Tuning a helical minibinder against a KTSC domain protein

The binder covered a mixed surface on the KTSC domain-containing protein of Pedobacter agri: a helix lined with acidic side chains, neighbouring strands offering a phenylalanine, a glutamine and exposed backbone, and a largely hydrophobic tail. All structures and changes in binding described here came from prediction, not measurement.

Target sequence: MKNYQLTITVGTDNRKFDLAEYMFHDGERCKYHVFENGILLAAFVPDHHNFLQLCKNPGHLDDDLVDLLADSLESHIPPIPKVI

Starting binder, 93 residues: SEEELREELREVLRDIIEYYQELRGSYDEEIEGVYEEWAEEFFEEYKKLSREERLKFQGRLSRLVHRHPEMSIEELMEEIERILLRIIEEGKQ

Predicted starting complex, target first:
């Protein structure tokens, strides 16, 4: 399991998120968990091109924030673009 | 080159329409060809994107279709445009 921190600008605020990466043997279906201040907000699972799909949304995040989180994670975990 | 970017956009849109049809469980020949019209419609905005922003575009389109396969084709076109303009707006800060 790997852990690291993301800083994302949301509106005028710089928010810090903690990422936990799980492996299959951890019994967790959703590979990436995103926390803010120790609270689980969202979890993602990569598709076969490593673009992230929303797996859980306990923080009830809107689509825009989900996309900002996914974008940031994808910049650290490079997707395999189909055409780029 | 501009033609390479245009072809890239065609392929991105073609792929997302195929994914959309796959998730809906139906395949309509009239829909599969619309990606060329959409590519022409969106190209002027698409060429404003950096390479990193073009990757964001692909990811956001995939998440859109995955979460909302029930959209009509017209709603899908509108949402694709909204995503494109949103990425451009985010790049201004």

The binder's third helix lay against the target's helix and strands, its first helix met the tail, and its fourth bordered the acidic patch. At each step, a script mutated the parent sequence, meaning the best binder so far.

Step 1 combined V12F+R63W+R82S. V12 had rested on target V83, and R82 had grazed target D64. R63, in the third helix, had hydrogen-bonded to the backbone of target L52, packed against target L52, Q53 and A70, and formed salt bridges with target D67, D71 and E74. Predicted affinity fell sharply, and no reliable bound structure emerged. Tryptophan cannot replace those salt bridges, a likely cause, though the other mutations may have contributed.

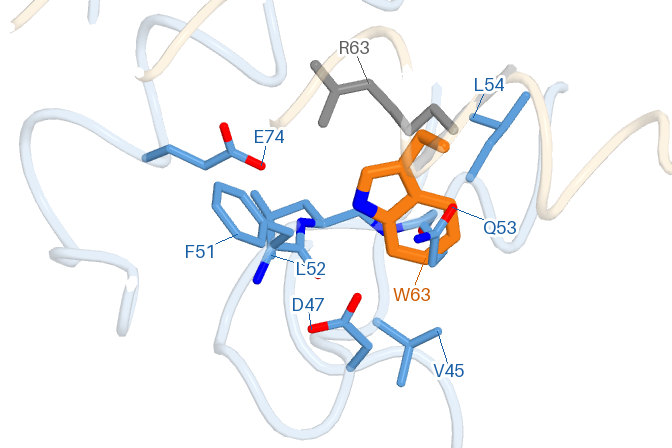
R63W overlaid on the parent's pose near target L52, Q53 and E74, with the old side chain gray, the new one orange and target residues blue. Dashes in these pictures mark polar contacts in a single prediction; the text follows the consensus of the predictions, so the two can differ.

Step 2 was R60K, at a third-helix arginine that lay against target D67 and paired with target D71. The variant scored far below the parent sequence. Lysine kept the salt bridge but lost the packing on D67, and binder E90 no longer sat near the like-charged target D71. These modest changes did not explain so large a drop.

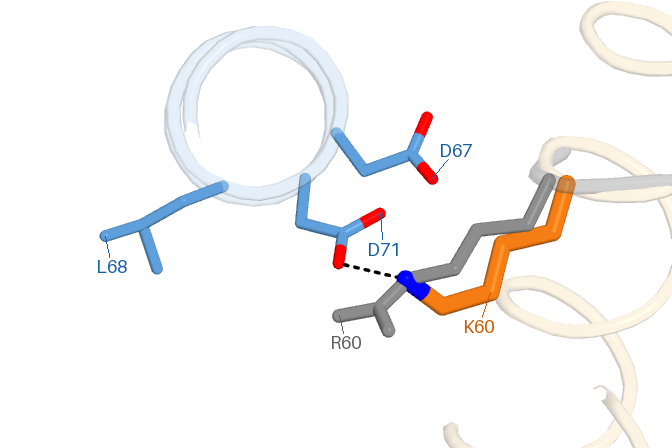
R60K beside target D67, L68 and D71.

Step 3, R60A, removed most of that same side chain from target D67 and D71. Predicted binding was essentially unchanged, and the parent stayed. Alanine only brushed target D67, while binder R86 formed a salt bridge to it and binder R67 reached target L54; some first-helix packing on the tail disappeared. The R60 salt bridge appeared dispensable, perhaps because neighbours compensated.

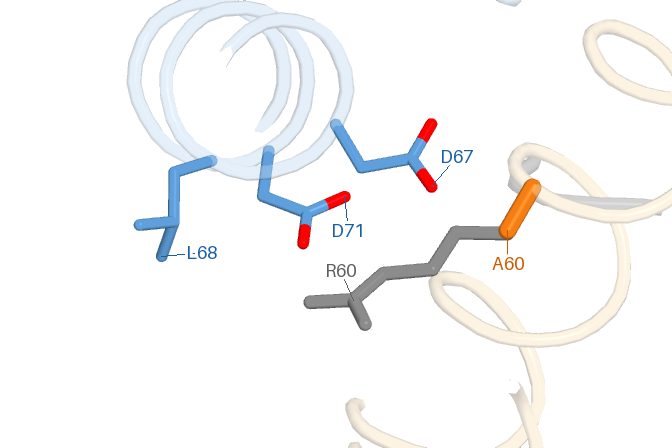
R60A beside target D67, L68 and D71.

In step 4, R63L replaced the arginine that linked the target's L52 backbone to its acidic helix. This variant was predicted to bind far worse and could not be placed reliably on the target. With only one mutation, the loss was traceable to position 63, probably because a leucine side chain offers neither charge nor hydrogen bonds.

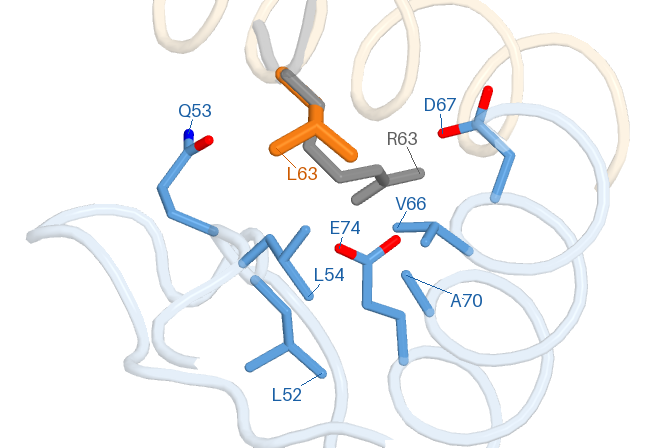
R63L overlaid on the parent's pose among target L52, D67, A70 and E74.

Step 5 introduced E8R+L55I+H66N. E8, in the first helix, had touched target V83 and I84; in the third helix, L55 had touched target P81 and I84, and H66 target Q53. Predicted affinity rose, and this became the parent sequence. R8 and N66 kept their predecessors' partners, while I55 now met target F51, P79 and I84, and binder R86 added packing on target D64. Isoleucine, branched nearer the backbone, may have fitted this hydrophobic patch better, but its contribution was not isolated.

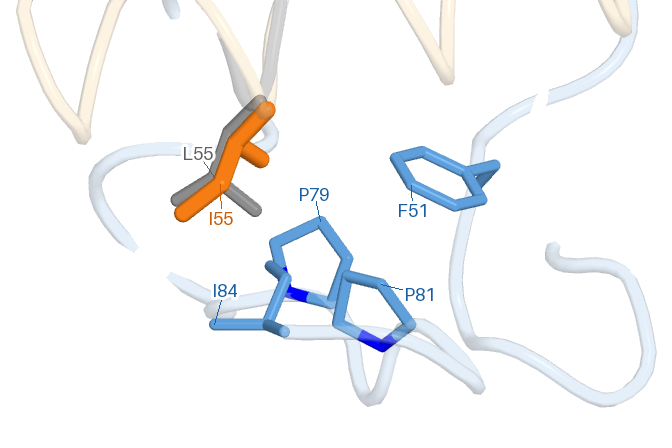
L55I with target F51, P79, P81 and I84.

Step 6 tried E11V+Q58F+R63W. E11 had contacted target V83, Q58 had lain against target F51 and P81, and R63 still spanned the target's strand and helix. Predicted binding was greatly reduced, leaving no trustworthy arrangement to inspect. Valine and phenylalanine might suit such nonpolar neighbours, but any benefit was probably overwhelmed by the loss of R63.

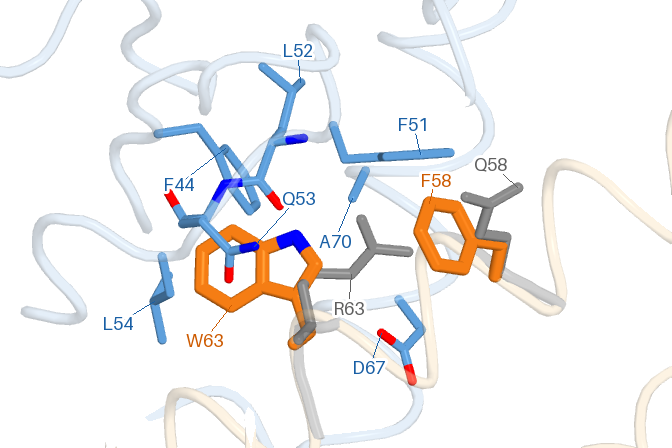
R63W and Q58F overlaid on the parent's pose near target F51, L52, Q53 and D67.

Step 7 made D15K+S62L+R67K. D15 had skimmed target K82 and V83, S62 had hydrogen-bonded to target Q53, and R67 had formed salt bridges with target D63 and D67. The result scored far below its parent. K15 made no lasting contact, L62 leaned on target F51 without the hydrogen bond, and K67 held only target D63. Binder I55 also lost target P79. The missing polar contacts, or a positive charge near target K82, could have been responsible.

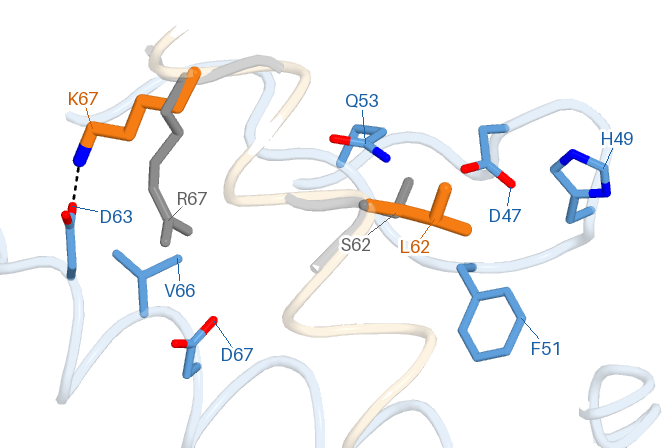
R67K and S62L with target F51, Q53, D63 and D67.

Step 8, R8E, restored the original glutamate where arginine had packed against target V83 and I84. Predicted affinity held about level, and the parent kept R8. The glutamate had no stable contact with the target, which suggested that the gain in step 5 came from L55I, H66N or both.

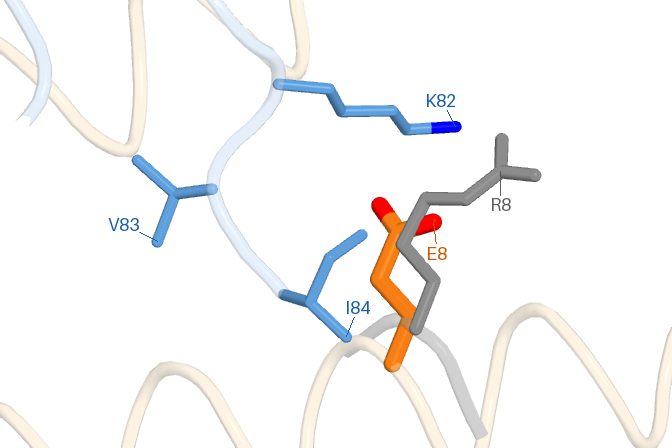
R8E near target K82, V83 and I84.

Step 9 reversed a nearby charge with E11R, at a residue resting on target V83. Predicted binding barely moved, and the mutation was not kept. R11 made no persistent contact, so this touch on the tail probably contributed little.

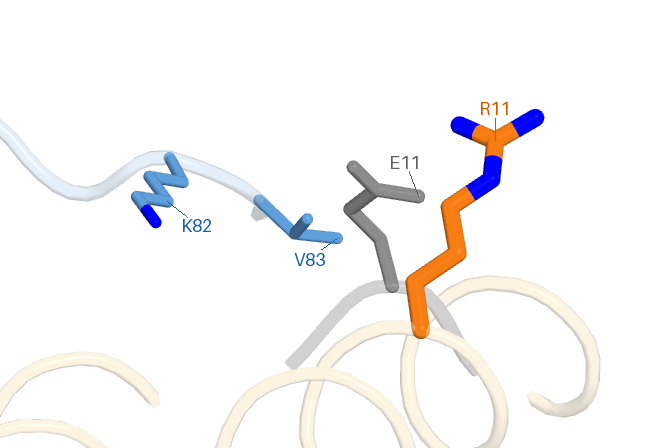
E11R near target K82 and V83.

Step 10 brought together E11G+R60Y+S62G. E11 had touched target V83, R60 target D67 and D71, and S62 target Q53. Predicted affinity fell steeply. G11 lost contact, Y60 retained only packing on target D67, and G62 scarcely reached target Q53. Binder K56 gained a salt bridge to target D71 while binder R63 lost its own. That disturbance, the missing serine hydrogen bond and glycine's tendency to loosen helices were all plausible causes.

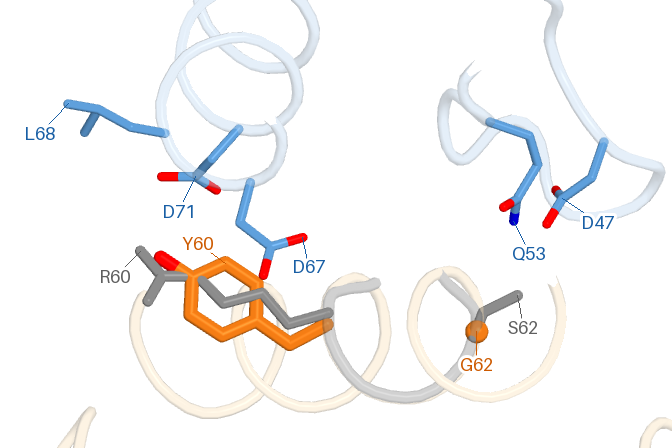
R60Y and S62G with target Q53, D67 and D71.

Step 11 altered the third helix with G59A+S62N+R67E. G59 had lightly touched target F51, S62 had bonded to target Q53, and R67 had paired with target D63 and D67. The variant was predicted to bind much worse, with no dependable model of the complex. Glutamate facing those aspartates probably caused repulsion, although larger side chains at 59 and 62 could also have crowded the strands.

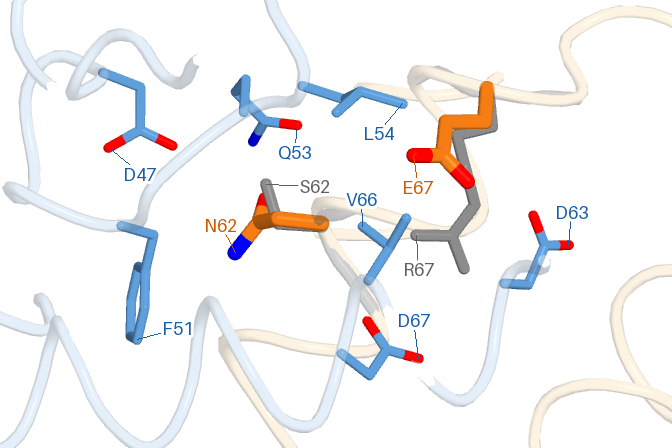
R67E and S62N overlaid on the parent's pose near target Q53, D63 and D67.

Step 12 was K56A+S62A+R63K. K56 had leaned on target D71, S62 had bonded to target Q53, and R63 had held the target's L52 backbone and acidic helix. It scored far below the parent sequence, and its placement was uncertain. Lysine preserves charge but lacks arginine's broad, flat hydrogen-bonding group. Charge alone may therefore be insufficient at 63, though the alanine mutations clouded that reading.

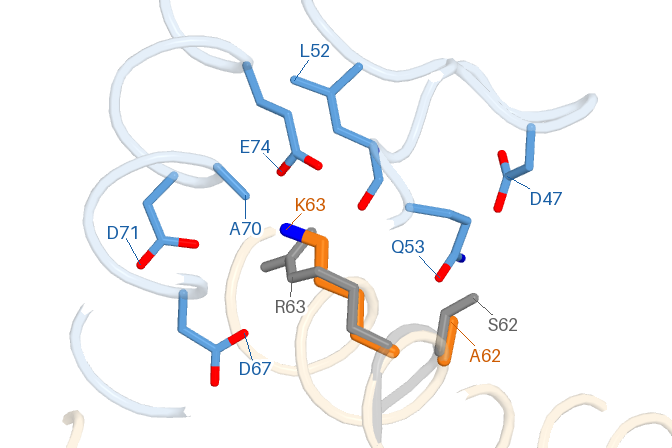
R63K and S62A overlaid on the parent's pose near target L52, Q53, D71 and E74.

Step 13, R67Q, put a neutral amide in place of the arginine paired with target D63 and D67. Predicted binding improved, making this the new parent sequence. Q67 hydrogen-bonded to target D63 and packed against target L54. Elsewhere, binder N66 gained a hydrogen bond to target Q53, binder H68 met target D63 and binder Q58 met target K82, while binder E11 left target V83. The shorter side chain may have let this end of the helix settle more snugly, outweighing the lost salt bridges.

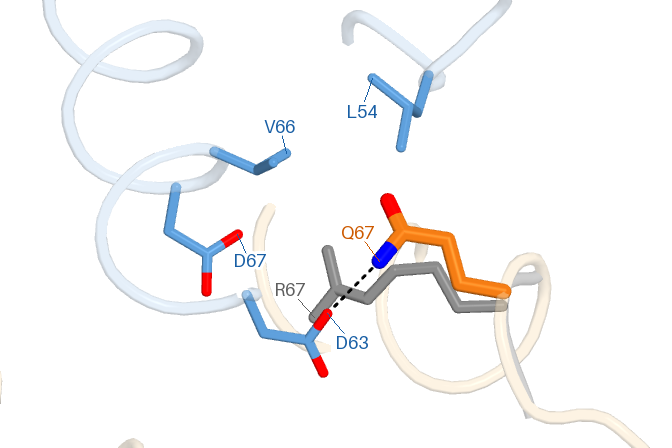
R67Q with target L54, D63, V66 and D67.

Step 14 combined R8E+V34K+E41K. R8 had touched target I84, whereas V34 and E41, on the second helix, had no regular partners on the target. The variant scored about level with the parent and was set aside. E8 still touched target I84, binder V12 and R51 picked up contacts with the tail, and neither lysine engaged the target. These charges probably lay too far from the acidic patch to matter.

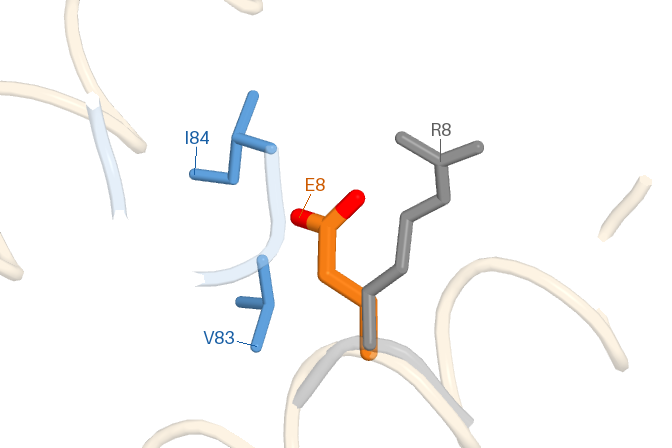
R8E beside target V83 and I84.

Step 15 made G91A near the end of the fourth helix, where glycine had no sustained target contact. Predicted binding was effectively unchanged, so G91 stayed. Alanine also sat outside the interface, and the loss of packing between binder Q58 and target K82 carried no evident cost.

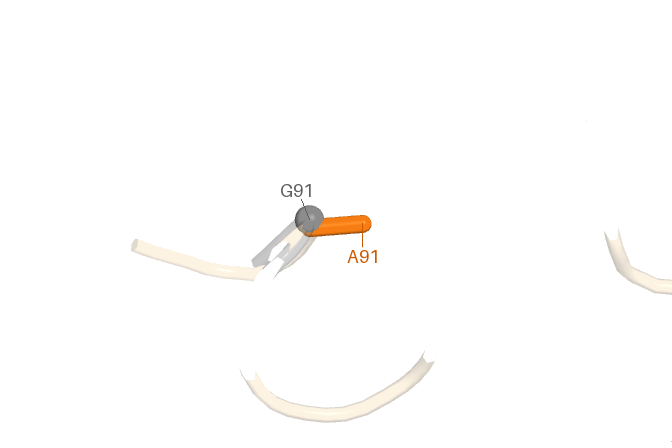
G91A, with no target residue near enough to show.

Step 16 tried R8L+R63M+Q67I. R8 had rested on target I84, R63 had joined the target's strand to its helix, and Q67 had contacted target L54 and D63. Predicted affinity fell a long way, and no convincing complex formed in the model. Hydrophobic side chains could not reproduce the polar bonds at 63 and 67, and losing R63 alone may have been enough.

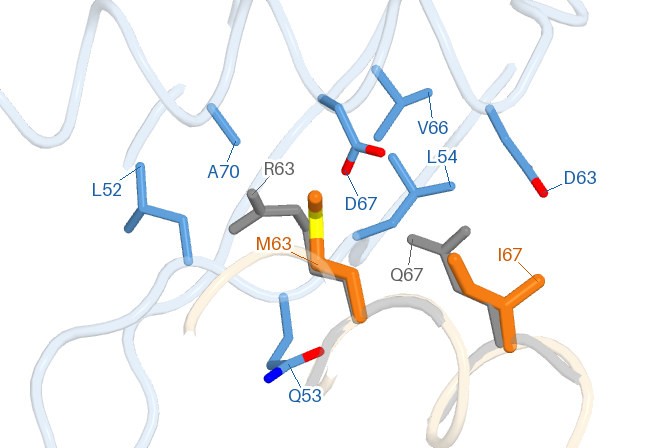
R63M and Q67I overlaid on the parent's pose near target L52, L54, D63 and D67.

Step 17, R63E, reversed the charge of the residue paired with target D67, D71 and E74. Predicted binding was severely reduced, and the binder had no well-defined position. Attraction to the acidic helix had presumably turned into repulsion.

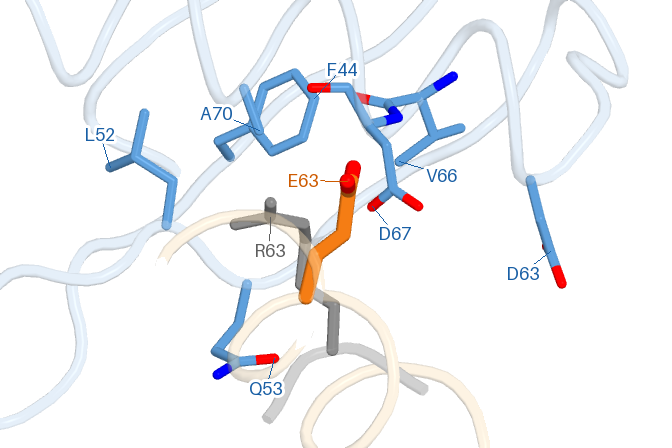
R63E overlaid on the parent's pose among target L52, Q53, D67 and A70.

Step 18 introduced R8M+I55Y+H68R. R8 had touched target I84, I55 had packed against target F51 and P79, and H68, in the loop after the third helix, had hydrogen-bonded to target D63. The variant scored far below its parent. M8 and R68 made no stable contacts, Y55 kept only target F51, and binder Q67 lost its bond to target D63. Tyrosine may have been too bulky, or the bonds around D63 too valuable to lose.

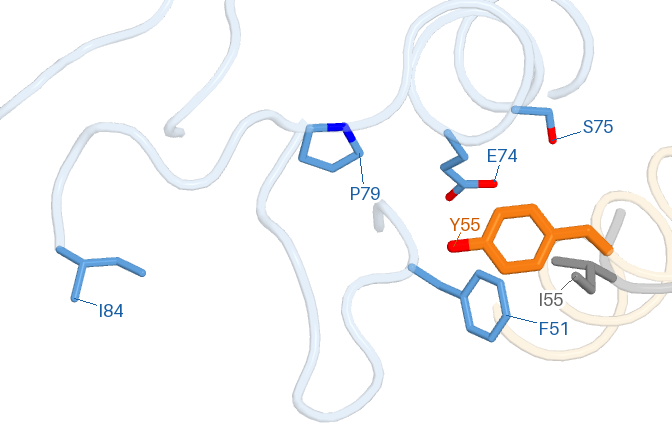
I55Y with target F51, P79 and I84.

The best design was the one from step 13, carrying E8R+L55I+H66N+R67Q, and it was predicted to bind far better than the starting binder, with a confidently modelled interface.

Final sequence: SEEELRERLREVLRDIIEYYQELRGSYDEEIEGVYEEWAEEFFEEYKKLSREERIKFQGRLSRLVNQHPEMSIEELMEEIERILLRIIEEGKQ

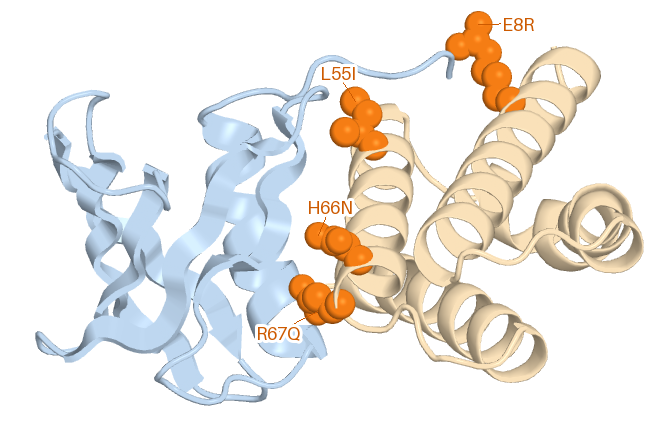
The final complex, with the target pale blue, the binder pale orange and side chains that differ from the start as orange spheres.

Above all, the predictions favored arginine at binder position 63, where it reached both the backbone of target L52 and the acidic target residues D67, D71 and E74. Every variant lacking it scored far lower. Yet an acidic surface did not call for positive charge everywhere: position 67 did better with glutamine against target L54 and D63, and position 60 tolerated alanine but not lysine.

Around that centre, the favored design used a compact hydrophobic isoleucine at 55 against target F51 and P79, small hydrogen-bonding residues at 62 and 66 for target Q53, and histidine at 68 for target D63, although these positions were only changed in combinations. Positions 8 and 11 accepted either charge. The predictions argued most clearly against hydrophobic or acidic replacements at 63, and more tentatively against an acid at 67, a bulky aromatic at 55 or giving up the serine at 62.